The starting design is a 70-residue minibinder that lays its second and third helices against a DUF6538 domain-containing protein from the Brucella/Ochrobactrum group.

Target sequence: MGLTLKYVQKTAAGTFRYHRRVPDDLRTFVGKRELTEFLGTTERQVGVRYVKIHGKFEKILKDALLKSKGATNVPKSDLSCRL

Starting binder: SDDDLDKLIKDLEAIEKIPMFAEPAAEIKDLVKEVKASGDPKKKADLKEIVKGFKAGVKDKLAELGASSG

Folding the sequences together gives this model.
């Protein structure tokens, strides 16, 4: 095993994957159980792709967390029509 | 070799000041500090490749934004 960036895995095939579990209480806001993305086959490609992928997934989880907490602090009454 | 890691930290600190890259730059900077403390030459080589790729990705993203703004 080489270096370990947060959430980055090196597979047995020698490829790299971004993988993190979505917390159970955020799954309904994210719509997925896990956040995964191919990061390439070299450490250099990991560096290039991590720029976008880690930031994207951090934003997704931050937005989901805010929605989960905002519902308790600032309730919105207009959410029923989507069902 | 330690000079190389110090240069990487310096570069990452500059990138970290850009809000859109602050989070990934901080994560990689922490990794550089960890590798510097350990002194593992295999980890140093892998880290240099990661940072090289990260800097290229930052440049590509900034070029995309600059091309549209003028």
């Amino acid at each position: 095993m080489g270096l370990t960036l947060k959430y980055v895995q090196k597979t047995a095939a020698g490829t790299f994957r971004y993988h993190r579990r979505v917390p159970d209480d955020l799954r309904t806001f994210v719509g997925k159980r896990e956040l995964t993305e191919f990061l390439g086959t070299t450490e250099r490609q990991v560096g290039v792709r991590y720029v976008k992928i880690h930031g994207k997934f951090e934003k997704i989880l931050k937005d989901a967390l805010l929605k989960s907490k905002g519902a308790t602090n600032v309730p919105k009454s207009d959410l029923s029509c989507r069902l | 070799s330690d000079d190389d890691l110090d240069k990487l930290i310096k570069d990452l600190e500059a990138i970290e000041k850009i809000p859109m890259f602050a989070e990934p730059a901080a994560e990689i900077k922490d990794l550089v500090k960890e590798v510097k403390a350990s002194g593992d030459p295999k980890k140093k080589a892998d880290l240099k490749e990661i940072v090289k790729g990260f800097k290229a990705g930052v440049k590509d993203k900034l070029a995309e934004l600059g091309a549209s703004s003028g």

Binder helix 2 meets the target's loop residues L3, L5 and K6 and reaches across to its Y50 and V51. Helix 3 follows the target's helical surface from E43 to V51. All structures and binding outcomes here are computed, with none measured. Each mutant is compared with the parent sequence, the best design up to that point.

Problem: Binder E49, in helix 3, rests against target E43 and R44. Is the E49W mutant predicted to bind more tightly than the parent sequence?

Solution: No, predicted binding is far weaker, and no reliable pose emerges. A bulky indole probably fits this charged patch poorly.

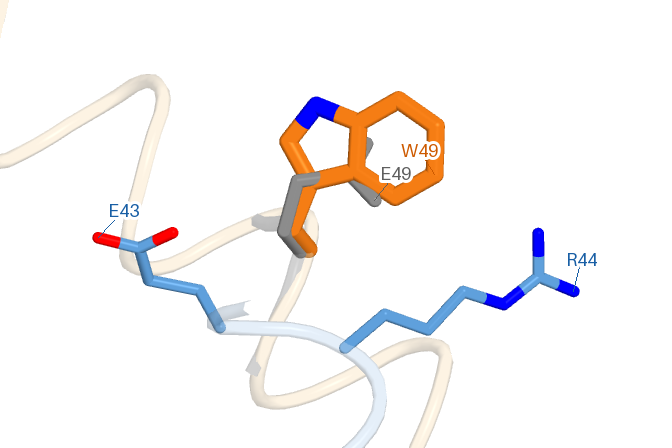
E49W overlaid on the parent pose near target E43 and R44, with the old side chain gray, the new one orange and target residues blue. Only one of the repeated predictions is pictured each time, with dashes for its possible hydrogen bonds; a bond that most other predictions lack is treated as absent in the text.

Problem: Say we make L31F in helix 2, where leucine touches target L3 and L5. Gain, loss or no real change?

Solution: A large predicted loss, with no dependable placement of the binder. Both side chains are hydrophobic, so the ring's size or shape is the likely trouble.

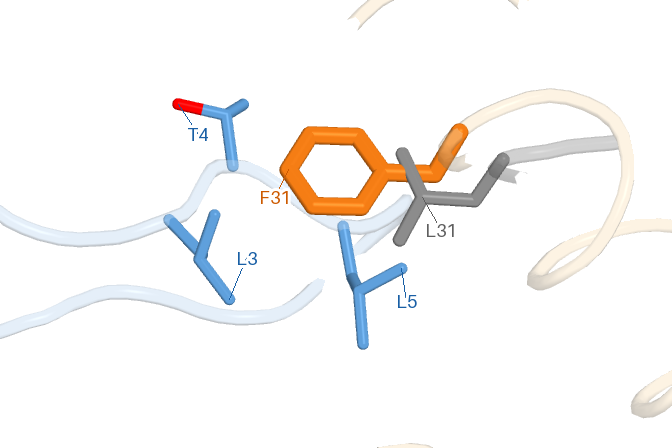
L31F beside target L3, T4 and L5.

Problem: G53L replaces a helix 3 glycine whose backbone hydrogen-bonds to that of target V48. Is predicted binding stronger or weaker?

Solution: Much weaker in the model, which finds no convincing complex. Glycine probably allows a closeness between backbones that leucine obstructs.

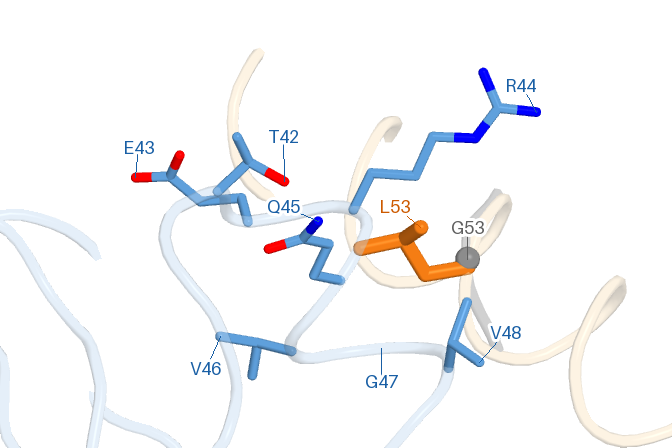
G53L overlaid on the parent pose, along target T42 through V48.

Problem: Binder K52, in helix 3, lies against target R44, putting two positive charges together. Is K52Y expected to bind more tightly?

Solution: Yes, predicted binding improves, and K52Y joins the parent sequence. Tyrosine keeps the contact, and binder E49 gains a salt bridge to target R44, although binder P24 and L31 lose touch with target Y50 and L3, respectively. The ring likely relieves repulsion while offering arginine a flat surface.

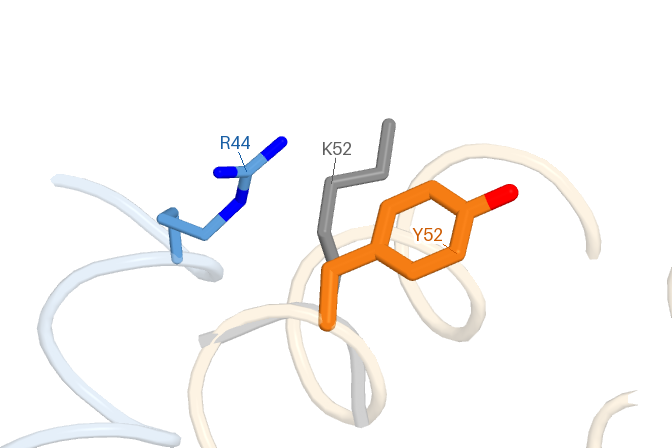
K52Y beside target R44.

Problem: Binder E49 now touches target E43 and pairs with target R44. Suppose we shorten it with E49D: gain, loss or little change?

Solution: A predicted loss. Aspartate only grazes both residues, though binder E27 picks up a hydrogen bond to target Y50. The charge is unchanged, so reach seems to matter.

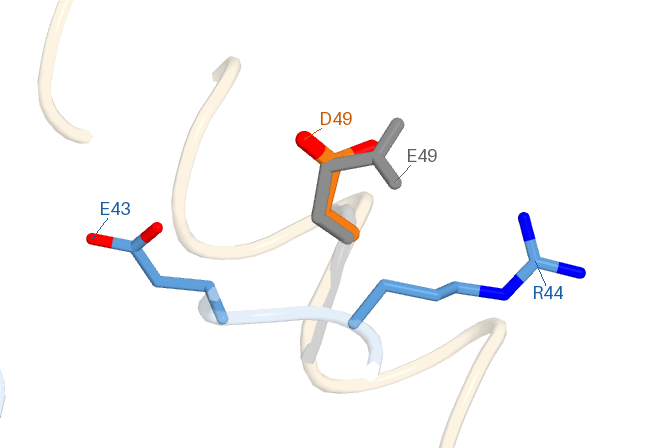
E49D beside target E43 and R44.

Problem: E49S swaps that same salt-bridging glutamate for a small, neutral side chain. Stronger or weaker?

Solution: Weaker, by prediction. Serine still meets target E43, but the bridge disappears, as does binder Y52's contact with target R44. Together, the replacements at 49 suggest that glutamate's length and charge both count.

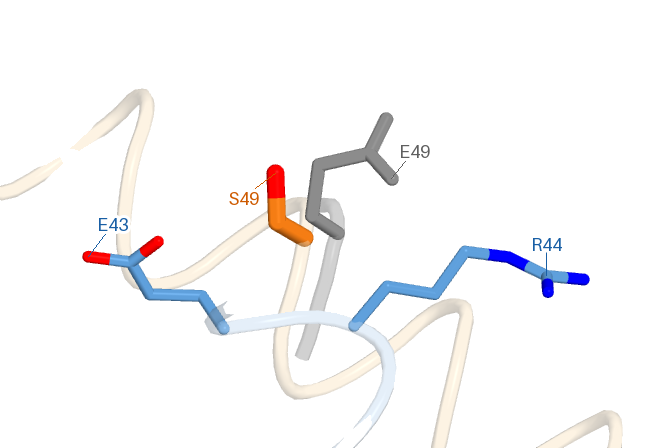
E49S beside target E43 and R44.

Problem: Binder G57, in helix 3, just brushes target V48 and V51. Does G57T tighten modelled binding?

Solution: No, modelled binding falls sharply, and the pose becomes uncertain. Light contact need not mean spare room, and threonine's branch may crowd the target helix.

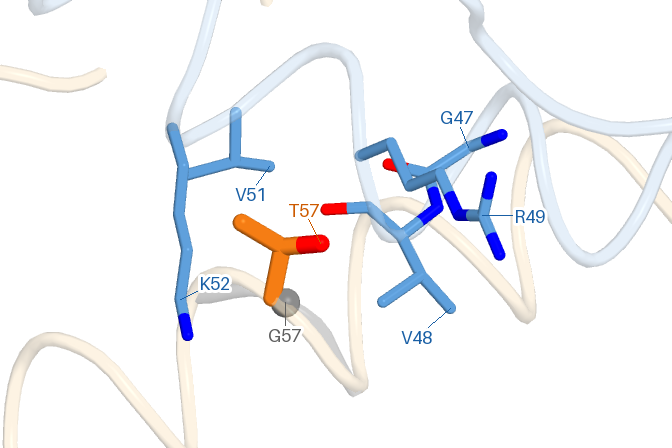
G57T overlaid on the parent pose, near target G47, V48, R49, V51 and K52.

Problem: Binder F54, in helix 3, covers target G47 and V51. Would F54Q bring a gain, a loss or neither?

Solution: A heavy predicted loss, without a trustworthy pose. Polar glutamine is probably a poor substitute for a broad ring on this nonpolar surface.

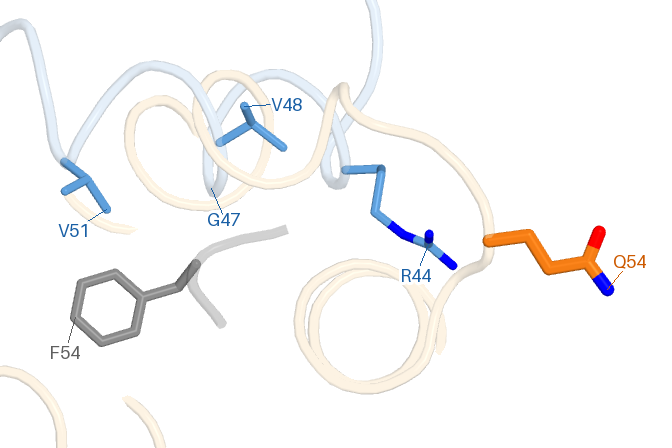
F54Q overlaid on the parent pose, near target R44, G47, V48 and V51.

Problem: G53D puts an acid where the binder's backbone hydrogen-bonds to target V48. Which word fits, stronger or weaker?

Solution: Far weaker in the prediction, with no settled arrangement. Since leucine and aspartate both fail despite their different chemistry, lack of space is the likely cause.

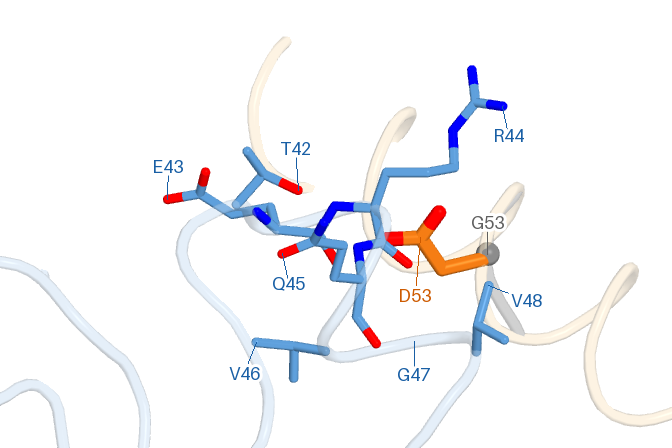
G53D overlaid on the parent pose, along target T42 through V48.

Problem: Binder E27, in helix 2, leans on target K6 and hydrogen-bonds to its backbone. Is E27Q predicted to bind more tightly?

Solution: Yes, predicted binding is much tighter, and E27Q is carried forward. Glutamine keeps both interactions, touches target L5 and hydrogen-bonds to target Y50. Binder E23 also gains a hydrogen bond to target H54. An amide both donates and accepts hydrogen bonds, and is easier to bury than a charge, which may explain the gain.

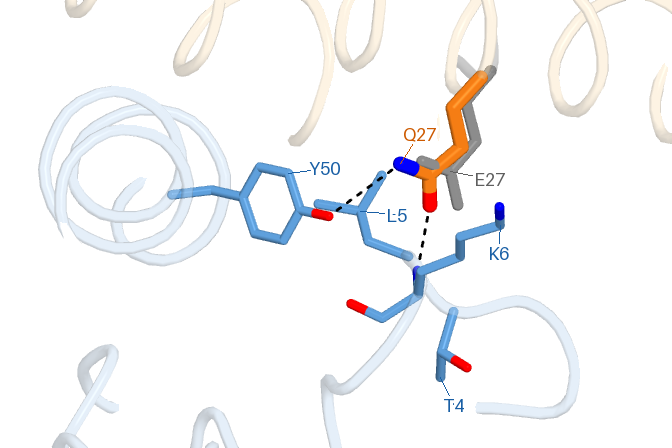
E27Q among target T4, L5, K6 and Y50.

Problem: Say we make Q27M, replacing the amide bonded to target Y50 and the K6 backbone. Gain, loss or no real change?

Solution: A large computed loss. Methionine touches target K6 and Y50 but gives up both hydrogen bonds and the L5 contact. Being neutral and similar in size is apparently not enough.

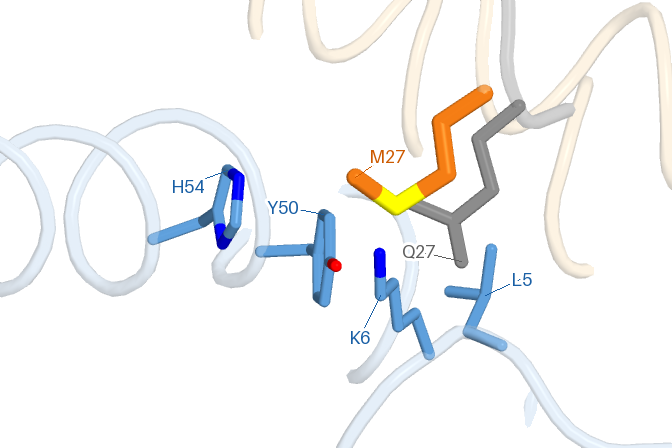
Q27M among target L5, K6, Y50 and H54.

Problem: V35L enlarges a helix 2 valine that touches target L3. Stronger or weaker?

Solution: Neither; predicted binding is about equal, and the parent sequence keeps valine. Leucine makes no consistent target contact, suggesting that this interaction contributes little.

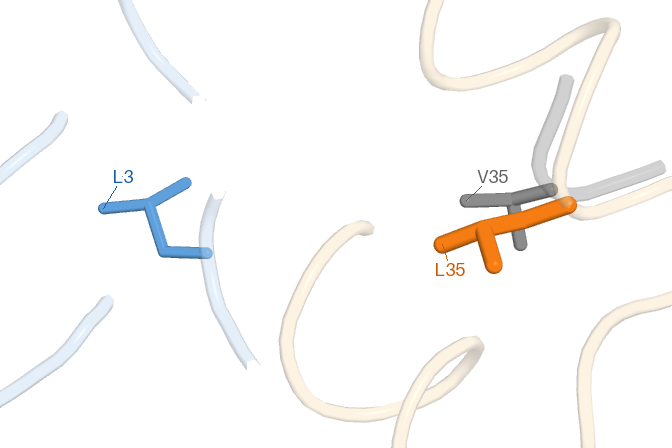
V35L near target L3.

Problem: G57F puts a ring where the binder's glycine skims target V48 and V51. Is this mutant expected to bind more tightly?

Solution: No, computed binding is far weaker. The binder adopts a different pose, with F57 against target A13, G14, T15 and T41. As with threonine, the original arrangement seems to lack room for a side chain.

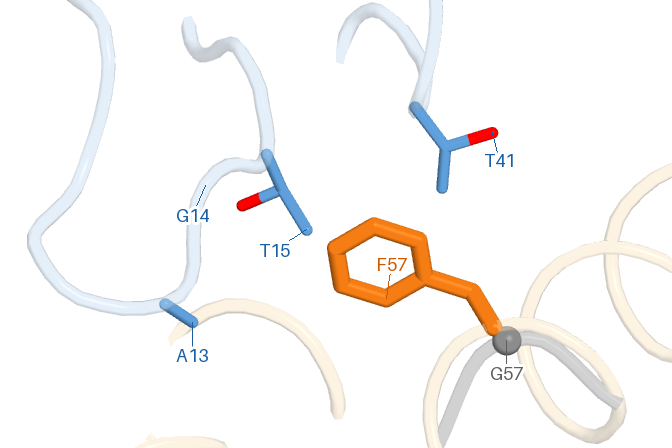
G57F near target A13, G14, T15 and T41, with the parent binder overlaid on the new pose.

Problem: Binder I28, in helix 2, sits against target L5. Does I28L bring a gain, a loss or neither?

Solution: A predicted gain, so I28L enters the parent sequence. Leucine still meets target L5, while binder L31 trades target L5 for T4, and binder Q27 loses its hydrogen bond to target Y50. Moving the side chain's branch may improve the fit against the loop, but the contacts alone do not explain the gain.

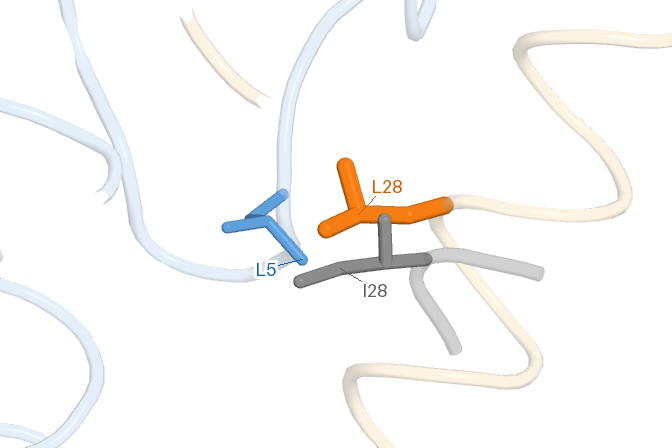
I28L beside target L5.

Problem: E34K reverses the charge of a helix 2 residue with no lasting target contact. Stronger or weaker?

Solution: About equal in the model, so glutamate stays. Lysine finds no regular partner either, which probably explains why the charge matters so little.

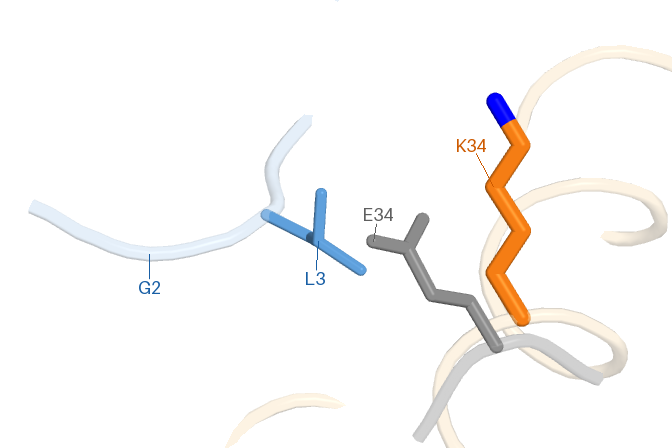
E34K with target G2 and L3.

Problem: Binder P24, in helix 2, nestles against target Y50. Does P24D tighten predicted binding?

Solution: No, predicted binding drops steeply, and the binder cannot be placed with confidence. Proline's compact, nonpolar ring likely suits the tyrosine better than a carboxylate that prefers water.

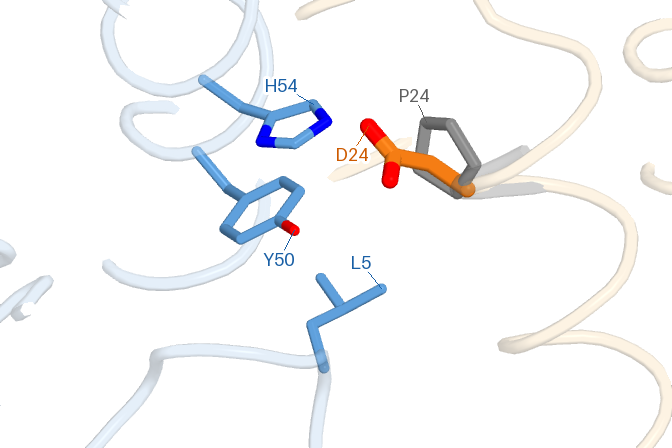
P24D overlaid on the parent pose, near target L5, Y50 and H54.

The best design of the series carries E27Q, I28L and K52Y. Its predicted binding is far better than the starting design's, and its interface is modelled with confidence.

Final binder: SDDDLDKLIKDLEAIEKIPMFAEPAAQLKDLVKEVKASGDPKKKADLKEIVYGFKAGVKDKLAELGASSG

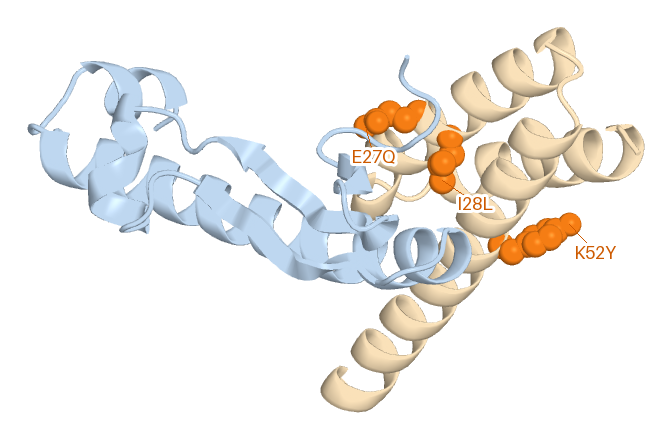
The final complex, with the target pale blue, the binder pale orange and the side chains from E27Q, I28L and K52Y as orange spheres.

Along the target's helical surface, the predictions favor a close approach by binder helix 3. That means glycine at 53 and 57, with phenylalanine at 54 covering target G47 and V51. Around target R44, they favor a full-length glutamate at binder position 49 and tyrosine at 52.

On binder helix 2, they favor proline at 24 against target Y50, glutamine at 27 to hydrogen-bond with the target's K6 backbone, and leucines at 28 and 31 against the target's L3 to L5 loop. Binder positions 34 and 35 tolerate the replacements tried. The binder features to avoid, by these predictions, are added side chains at 53 or 57, large rings at 31 or 49, short side chains at 49, a positive charge at 52, methionine or glutamate at 27, and polar substitutes for the rings at 24 and 54.